# An antibody Fv against a Chloroflexota glutaredoxin

The surface this antibody covers has two neighboring parts: a loop carrying both positive and negative charge, and a mostly helical stretch that runs from charged side chains into hydrophobic ones. It belongs to a glutaredoxin family protein from a Chloroflexota bacterium. Every structure and outcome here is computed, and none has been checked by experiment.

Target sequence: MIRVRLMARPDCGLCDEALGALRRLSRRTSLDIERVDVTRDPDLLGRYLVRVPVLVVGGAELDAAGIDDAAIGRWLDEVAG

Starting design: VH: DVQLQESGPSLVKPSQTLSLTCSVTGDSITSDIWSWIRKFPGNRLEYMGYVSSSGKTYYNPSLKSRISITRDTSKNQYYLDLNSVTTEDTATYYCANLLLEYWGQGTLVTVSA VL: DIVLTQSPATLSVTPGNSVSLSCRASQSILDLLHWYQQKSHESPRLLIKYASTRASGIPSRFRGRGRGTRFRLSINSVETEDFGMYFCQQLYPLPFTFGGGTKLEIK

In silico complex, binder last:
Amino acid sequence: MIRVRLMARPDCGLCDEALGALRRLSRRTSLDIERVDVTRDPDLLGRYLVRVPVLVVGGAELDAAGIDDAAIGRWLDEVAG
Amino acid sequence: DVQLQESGPSLVKPSQTLSLTCSVTGDSITSDIWSWIRKFPGNRLEYMGYVSSSGKTYYNPSLKSRISITRDTSKNQYYLDLNSVTTEDTATYYCANLLLEYWGQGTLVTVSA
Amino acid sequence: DIVLTQSPATLSVTPGNSVSLSCRASQSILDLLHWYQQKSHESPRLLIKYASTRASGIPSRFRGRGRGTRFRLSINSVETEDFGMYFCQQLYPLPFTFGGGTKLEIK
């Protein structure tokens, strides 16, 4: 079980695409996906607003705008490893 | 539906503290981050700062130590205090949420001797 | 602070015609820009979120576009209720800043 946080904001098409990619990947990898609204926390806002979508597993981050399912999957394998 | 309403004095003398209240209805004040904005004569808008759901604050450096934003969760209100005002602080003051999606009606505060 | 420069300062238009308002940022702000309308004696009304997404209840004649440093608000077939001030506002970094506004007035 890999706990993945998706740093996102409302009204973000790229964030929706990243969530879709994670849901497709969850068919073959056990994922616990949490979508985090960065606009509700000042520290997250400052760190992530210009970067969303960002995937976070433990201390590792991946800037996921426009990144395909395979690249996300490879990253998840690396950080869970 | 979230509604915001500013209240407070319309006239403040120079060197005094301008104190305003924002009353929030339709949501708990702990559910969002709440801002103050002002609009000067001549249509210049200035973001003043916020108070977060956890009580953390941000203040525009242009206002530095003159500004304080506080809240009272039992009254579902948050407040602006701006001390040591001058005539240059004459403006219409607005409360809003962080992303400035919901605005109060605005209240004109005149600073005059 | 990010400087937002709006042009023109005043735009005169006959109802039924279309207009385009400009907002330029002093550095890239990606798509992190809101547009507001403000009529006399009213509070600002959010029109466009994140450069291009219409806020709830905003007519389709309002369209936003842009990314980086150059942004435009278009109003197709201006209606009489559209006259007033228009402001752009950037969402990153703090402090949030506003453009000086464009006044849309009847020709």

Numbering is sequential along each chain. Antibody residues carry a VH or VL prefix, and all others belong to the target. Each trial mutates the working design, the best one so far.

## Around P42, L49 and V50

How does VH I33P with VL Y50Q alter the interaction? The isoleucine lies against R40, D41 and P42, and the tyrosine against R9 and D11. The predicted interaction is diminished, with no reliable pose. Both mutations plausibly remove packing surface, but their effects can't be separated.

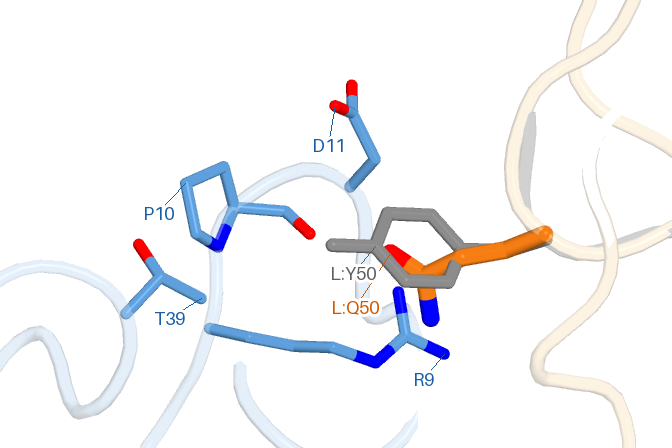
VL Y50Q near R9, P10, D11 and T39, with the variant laid onto the earlier pose, the old side chain gray, the new one orange and target residues blue. Only one of the repeated predictions is pictured each time, with dashes for its possible hydrogen bonds; the text counts only contacts that most of the models share.

Does VL L91W, at a leucine that just grazes L49, leave predicted affinity intact? No, it drops, and the antibody has no convincing placement. Tryptophan may be too bulky here.

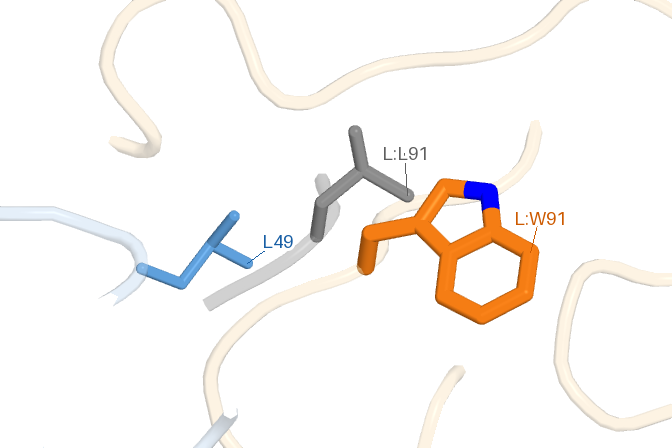
VL L91W beside L49.

How does VH S53K with VL L32I compare with the working design? The serine brushes R40, and the leucine rests on L49. The variant probably underperforms, and its pose is uncertain. Lysine could repel R40, or isoleucine's early branch could fit poorly.

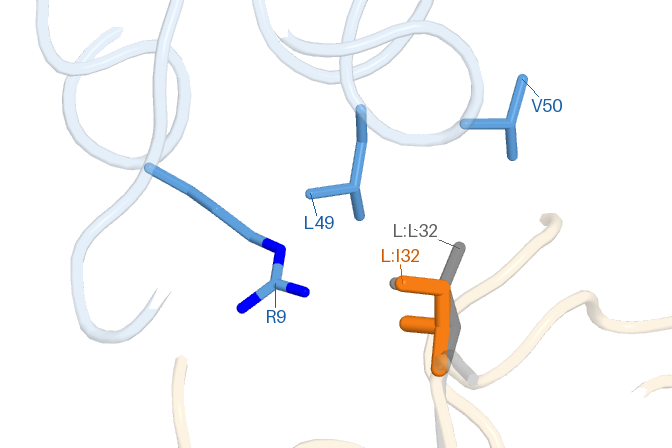
VL L32I near R9, L49 and V50, laid onto the earlier pose.

What does VL L30I/Y92H do to the interaction, given that both original residues lean on V50? It is enhanced in the prediction, and both mutations join the working design. The new side chains still meet V50, so the contacts don't explain the gain.

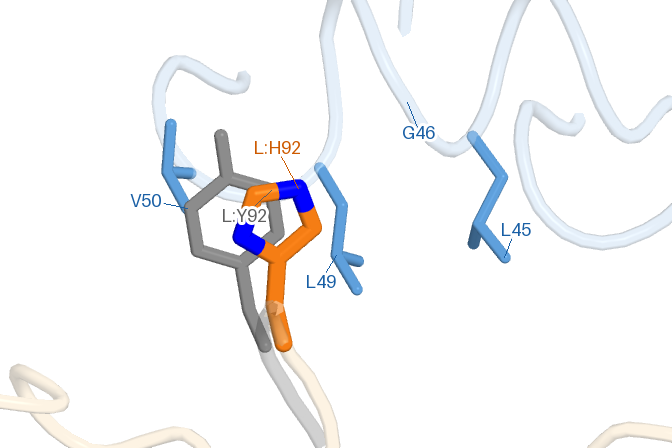
VL Y92H with L45, G46, L49 and V50.

## The loop from R9 to G13

Does predicted affinity hold when VL Y50W replaces the tyrosine lying on R9 and D11? It actually rises sharply, and the tryptophan is carried forward. It keeps the same partners, while VL L32 loses a contact with V50. The broader indole ring probably covers the loop better, and such rings pair well with arginine.

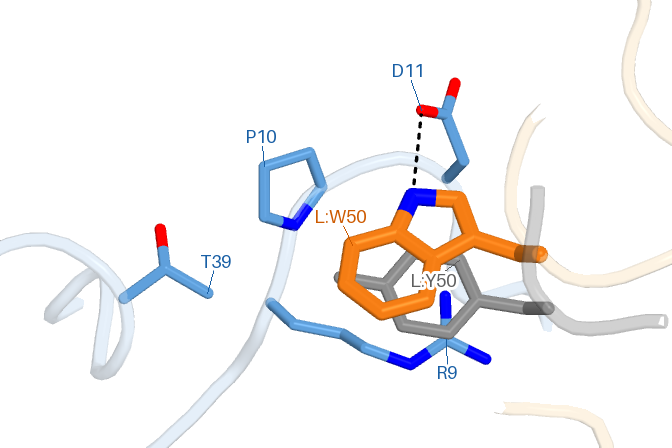
VL Y50W with R9, P10, D11 and T39.

How does VL T53Y, at a threonine that hardly reaches D11, measure up? It probably matches the working design, which stays unchanged. Tyrosine does settle against D11, but that contact alone seems to add little.

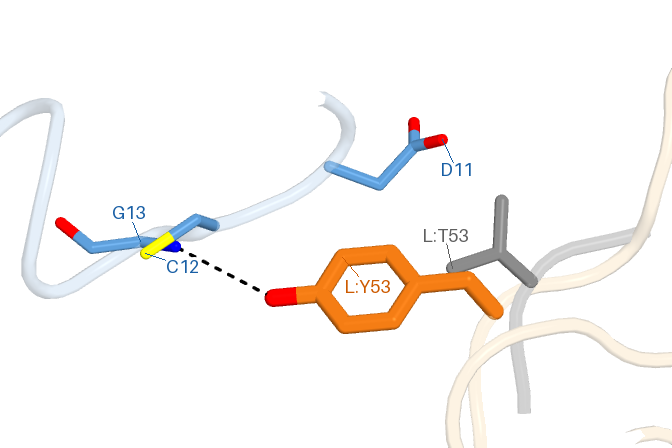
VL T53Y near D11, C12 and G13.

How does VH S31G with VL T53Y/P93G change the interaction? The serine's backbone hydrogen-bonds to R40, the threonine skims D11, and the proline has no lasting target contact. The modelled interaction is enhanced, and all three enter the working design.

VH G31 keeps the backbone bond, VL Y53 lies on D11, and VL G93 stays clear of the target. Elsewhere, VH L98 gains L45 and VL L32 regains V50. Since the tyrosine alone was neutral, the glycines may help the loops settle, though neither is tested by itself.

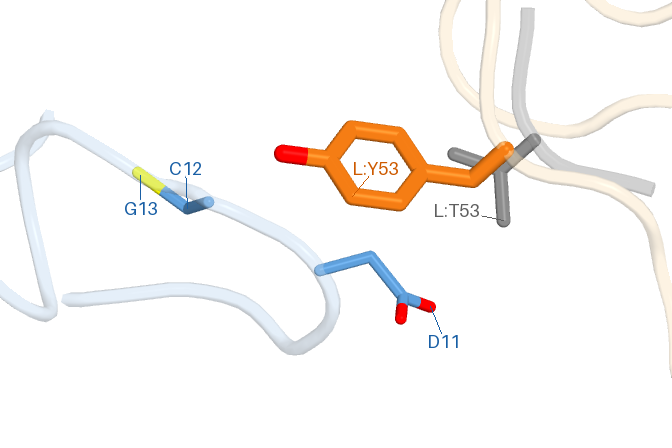
VL T53Y with D11, C12 and G13.

## Across the VH and VL contacts

Does VH I33A with VL L32F/Y53L preserve predicted affinity? These positions cover R40 through P42, L49 and V50, and D11, respectively. No, it falls steeply, and no dependable pose emerges. Alanine could leave a gap and phenylalanine could crowd its neighbors, but no single mutation can be blamed.

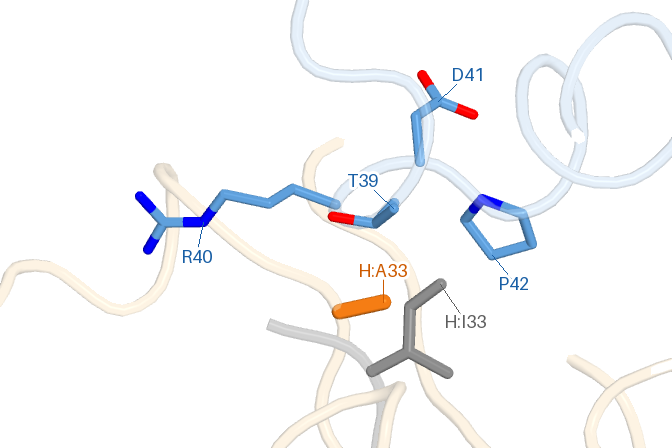
VH I33A facing T39, R40, D41 and P42.

How does VH K56R with VL W50Y/Y53T fare? The lysine forms a salt bridge with D43, and VL Y53 touches D11. The tryptophan covers R9 and D11 and, in this working design, hydrogen-bonds to the P10 backbone. The variant probably underperforms by a wide margin.

Arginine keeps the salt bridge. VL Y50 retains the packing without the hydrogen bond, and VL T53 loses steady contact. Given its earlier solo result, undoing the tryptophan is the likeliest cost.

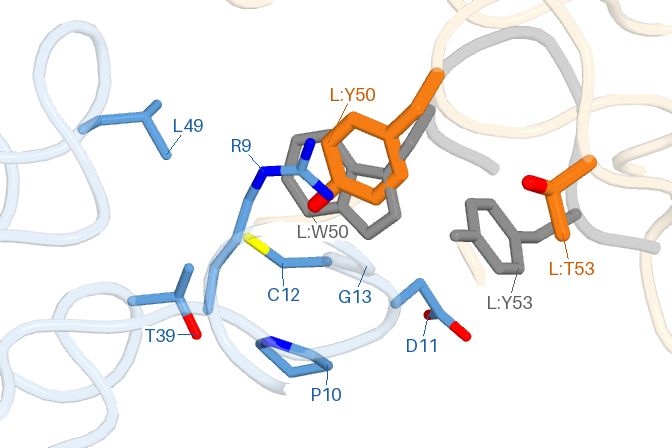
VL W50Y/Y53T with R9 through G13, T39 and L49.

What happens to the interaction with VH L99I and VL L32F? The first leucine sits on T39, the second on L49 and V50. It is greatly diminished in the prediction, with no trustworthy pose. Both replacements are hydrophobic, which suggests that shape matters at one or both sites.

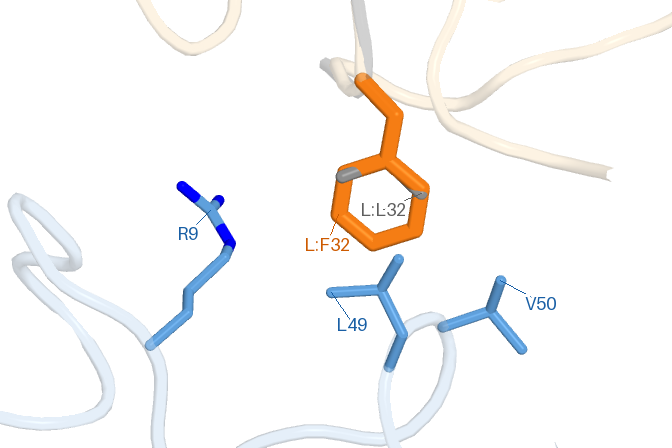
VL L32F near R9, L49 and V50.

Does predicted affinity survive VH I33L with VL D31T/H92A? The isoleucine spans R40 through P42, the aspartate pairs with R9, and the histidine rests on V50. No, it drops heavily. Leucine keeps R40 and P42 but misses D41, uncharged threonine gives up the salt bridge, and alanine scarcely reaches V50. Any of these losses could contribute.

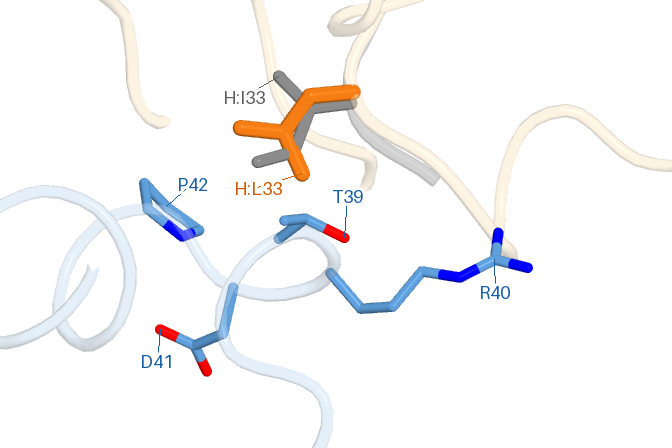
VH I33L with T39, R40, D41 and P42.

How does VL W50V/L91I/H92S stand against the working design? The tryptophan engages R9, P10 and D11, the leucine grazes L49, and the histidine meets V50. It probably does far worse, and the antibody sits differently.

The valine only brushes T39, R40 and L45, the isoleucine contacts L45 and L49, and the serine's backbone hydrogen-bonds to R9. Losing the large ring may have released the target loop, and the new contacts apparently don't compensate.

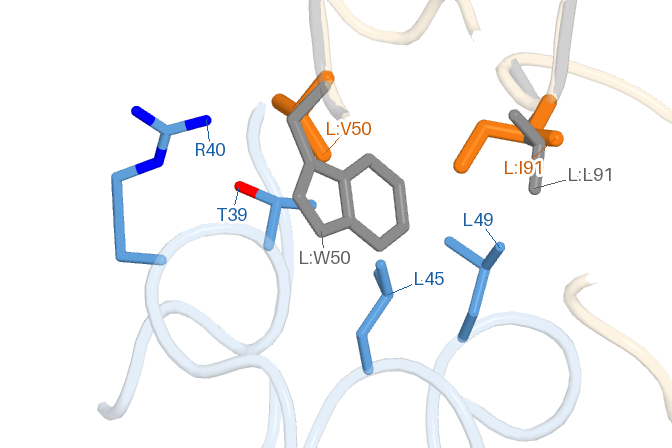
VL W50V/L91I with T39, R40, L45 and L49, with the old binder laid onto the new pose.

## The helical stretch from T39 to V50

How does VH Y50W with VL L32R affect the interaction? This tyrosine lies on P42, and the leucine on L49 and V50. The computed interaction is much weaker, and the pose is unresolved. Arginine would put a charge on a hydrophobic patch near the positive R9, though the larger VH ring may also interfere.

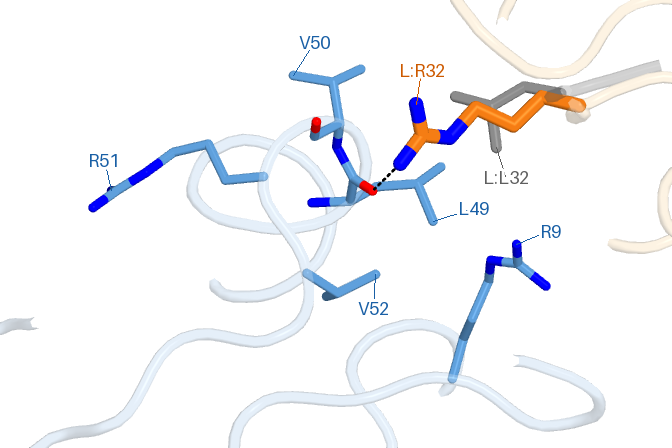
VL L32R near R9, L49, V50, R51 and V52.

Is predicted affinity intact after VL L32Y/Y53H, which replaces the leucine on L49 and V50 and the tyrosine on D11? No, it drops.

VL Y32 keeps both hydrophobic partners, lies against R9, and hydrogen-bonds to R9 and the L49 backbone. VL H53 still meets D11. VH K56 adds packing on D43 and VH L98 on T39, but VL I30 loses V50. The richer contacts don't explain the decline, although the new tyrosine may displace its neighbor.

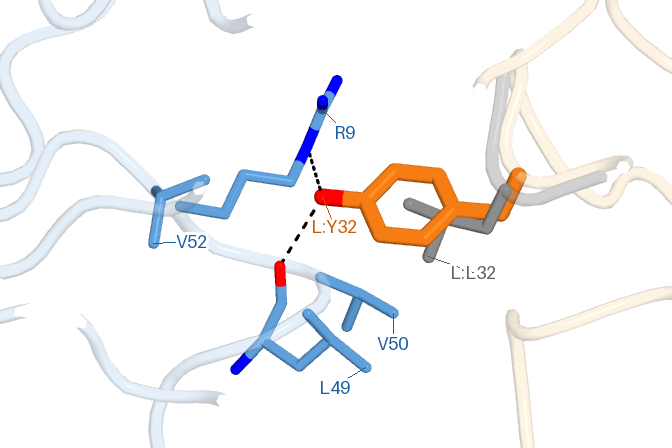
VL L32Y with R9, L49, V50 and V52.

How does VH L99Y, at the leucine resting on T39, compare? It probably falls far short of the working design. Tyrosine keeps T39 and reaches L45, while VH L98 loses L45. The ring seems to take over its neighbor's space.

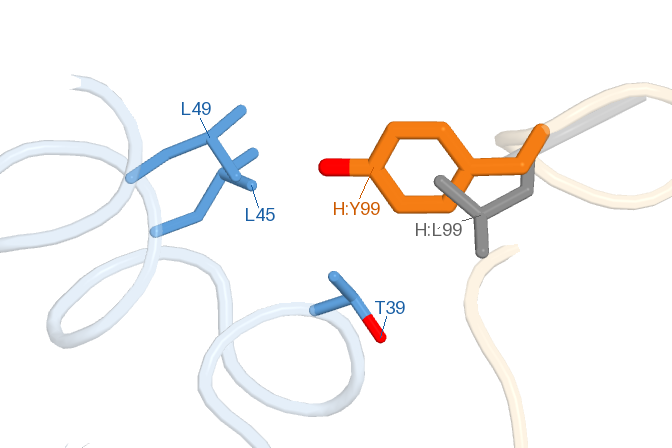
VH L99Y with T39, L45 and L49.

What does VH I33Q do to the interaction, replacing the isoleucine across R40, D41 and P42? It is sharply diminished in the prediction, with no credible pose. Although R40 and D41 are charged, this spot probably needs a compact hydrophobic group against the proline ring and the nonpolar stem of the arginine.

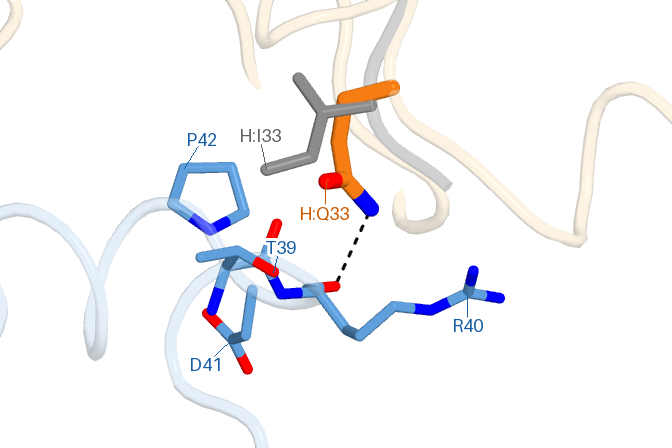
VH I33Q facing T39, R40, D41 and P42.

## What this target wants

The best design carries VH S31G and VL L30I/Y50W/T53Y/Y92H/P93G. It is predicted to be far better than the start, with moderate confidence in its interface.

Final design: VH: DVQLQESGPSLVKPSQTLSLTCSVTGDSITGDIWSWIRKFPGNRLEYMGYVSSSGKTYYNPSLKSRISITRDTSKNQYYLDLNSVTTEDTATYYCANLLLEYWGQGTLVTVSA VL: DIVLTQSPATLSVTPGNSVSLSCRASQSIIDLLHWYQQKSHESPRLLIKWASYRASGIPSRFRGRGRGTRFRLSINSVETEDFGMYFCQQLHGLPFTFGGGTKLEIK

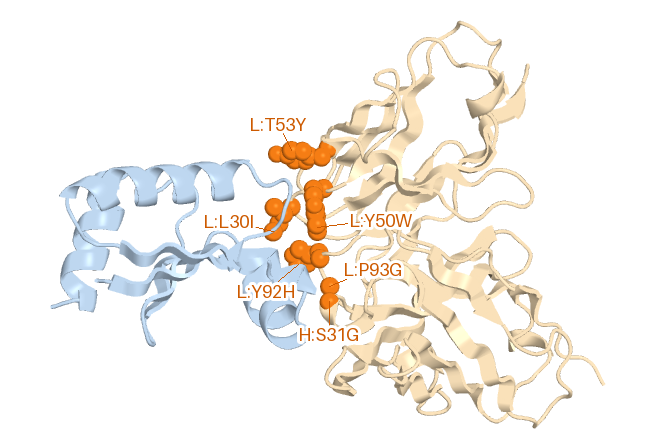
The final complex, with the target pale blue, the binder pale orange and side chains that differ from the start as orange spheres.

The predictions favor a broad aromatic ring over R9 and D11, with VL W50 the clearest single gain. They also favor fitted hydrophobic side chains along the helical stretch: VH I33 on R40 through P42, VH L99 on T39, and VL L32 on L49 and V50. Every variant altering these three fares worse, although VL L32 is never changed alone. VL I30 and VL H92, favored as a pair, also cover V50.

Complementary charges complete the modelled interface: VH D32 with R40, VH K56 with D43, VL D31 with R9, and VL K49 with D11. Their individual value is untested.

The predictions argue against glutamine at VH 33, bulky rings at VH 99 and VL 91, and giving up the tryptophan at VL 50. They favor keeping the existing fit over enlarging side chains simply to add contacts.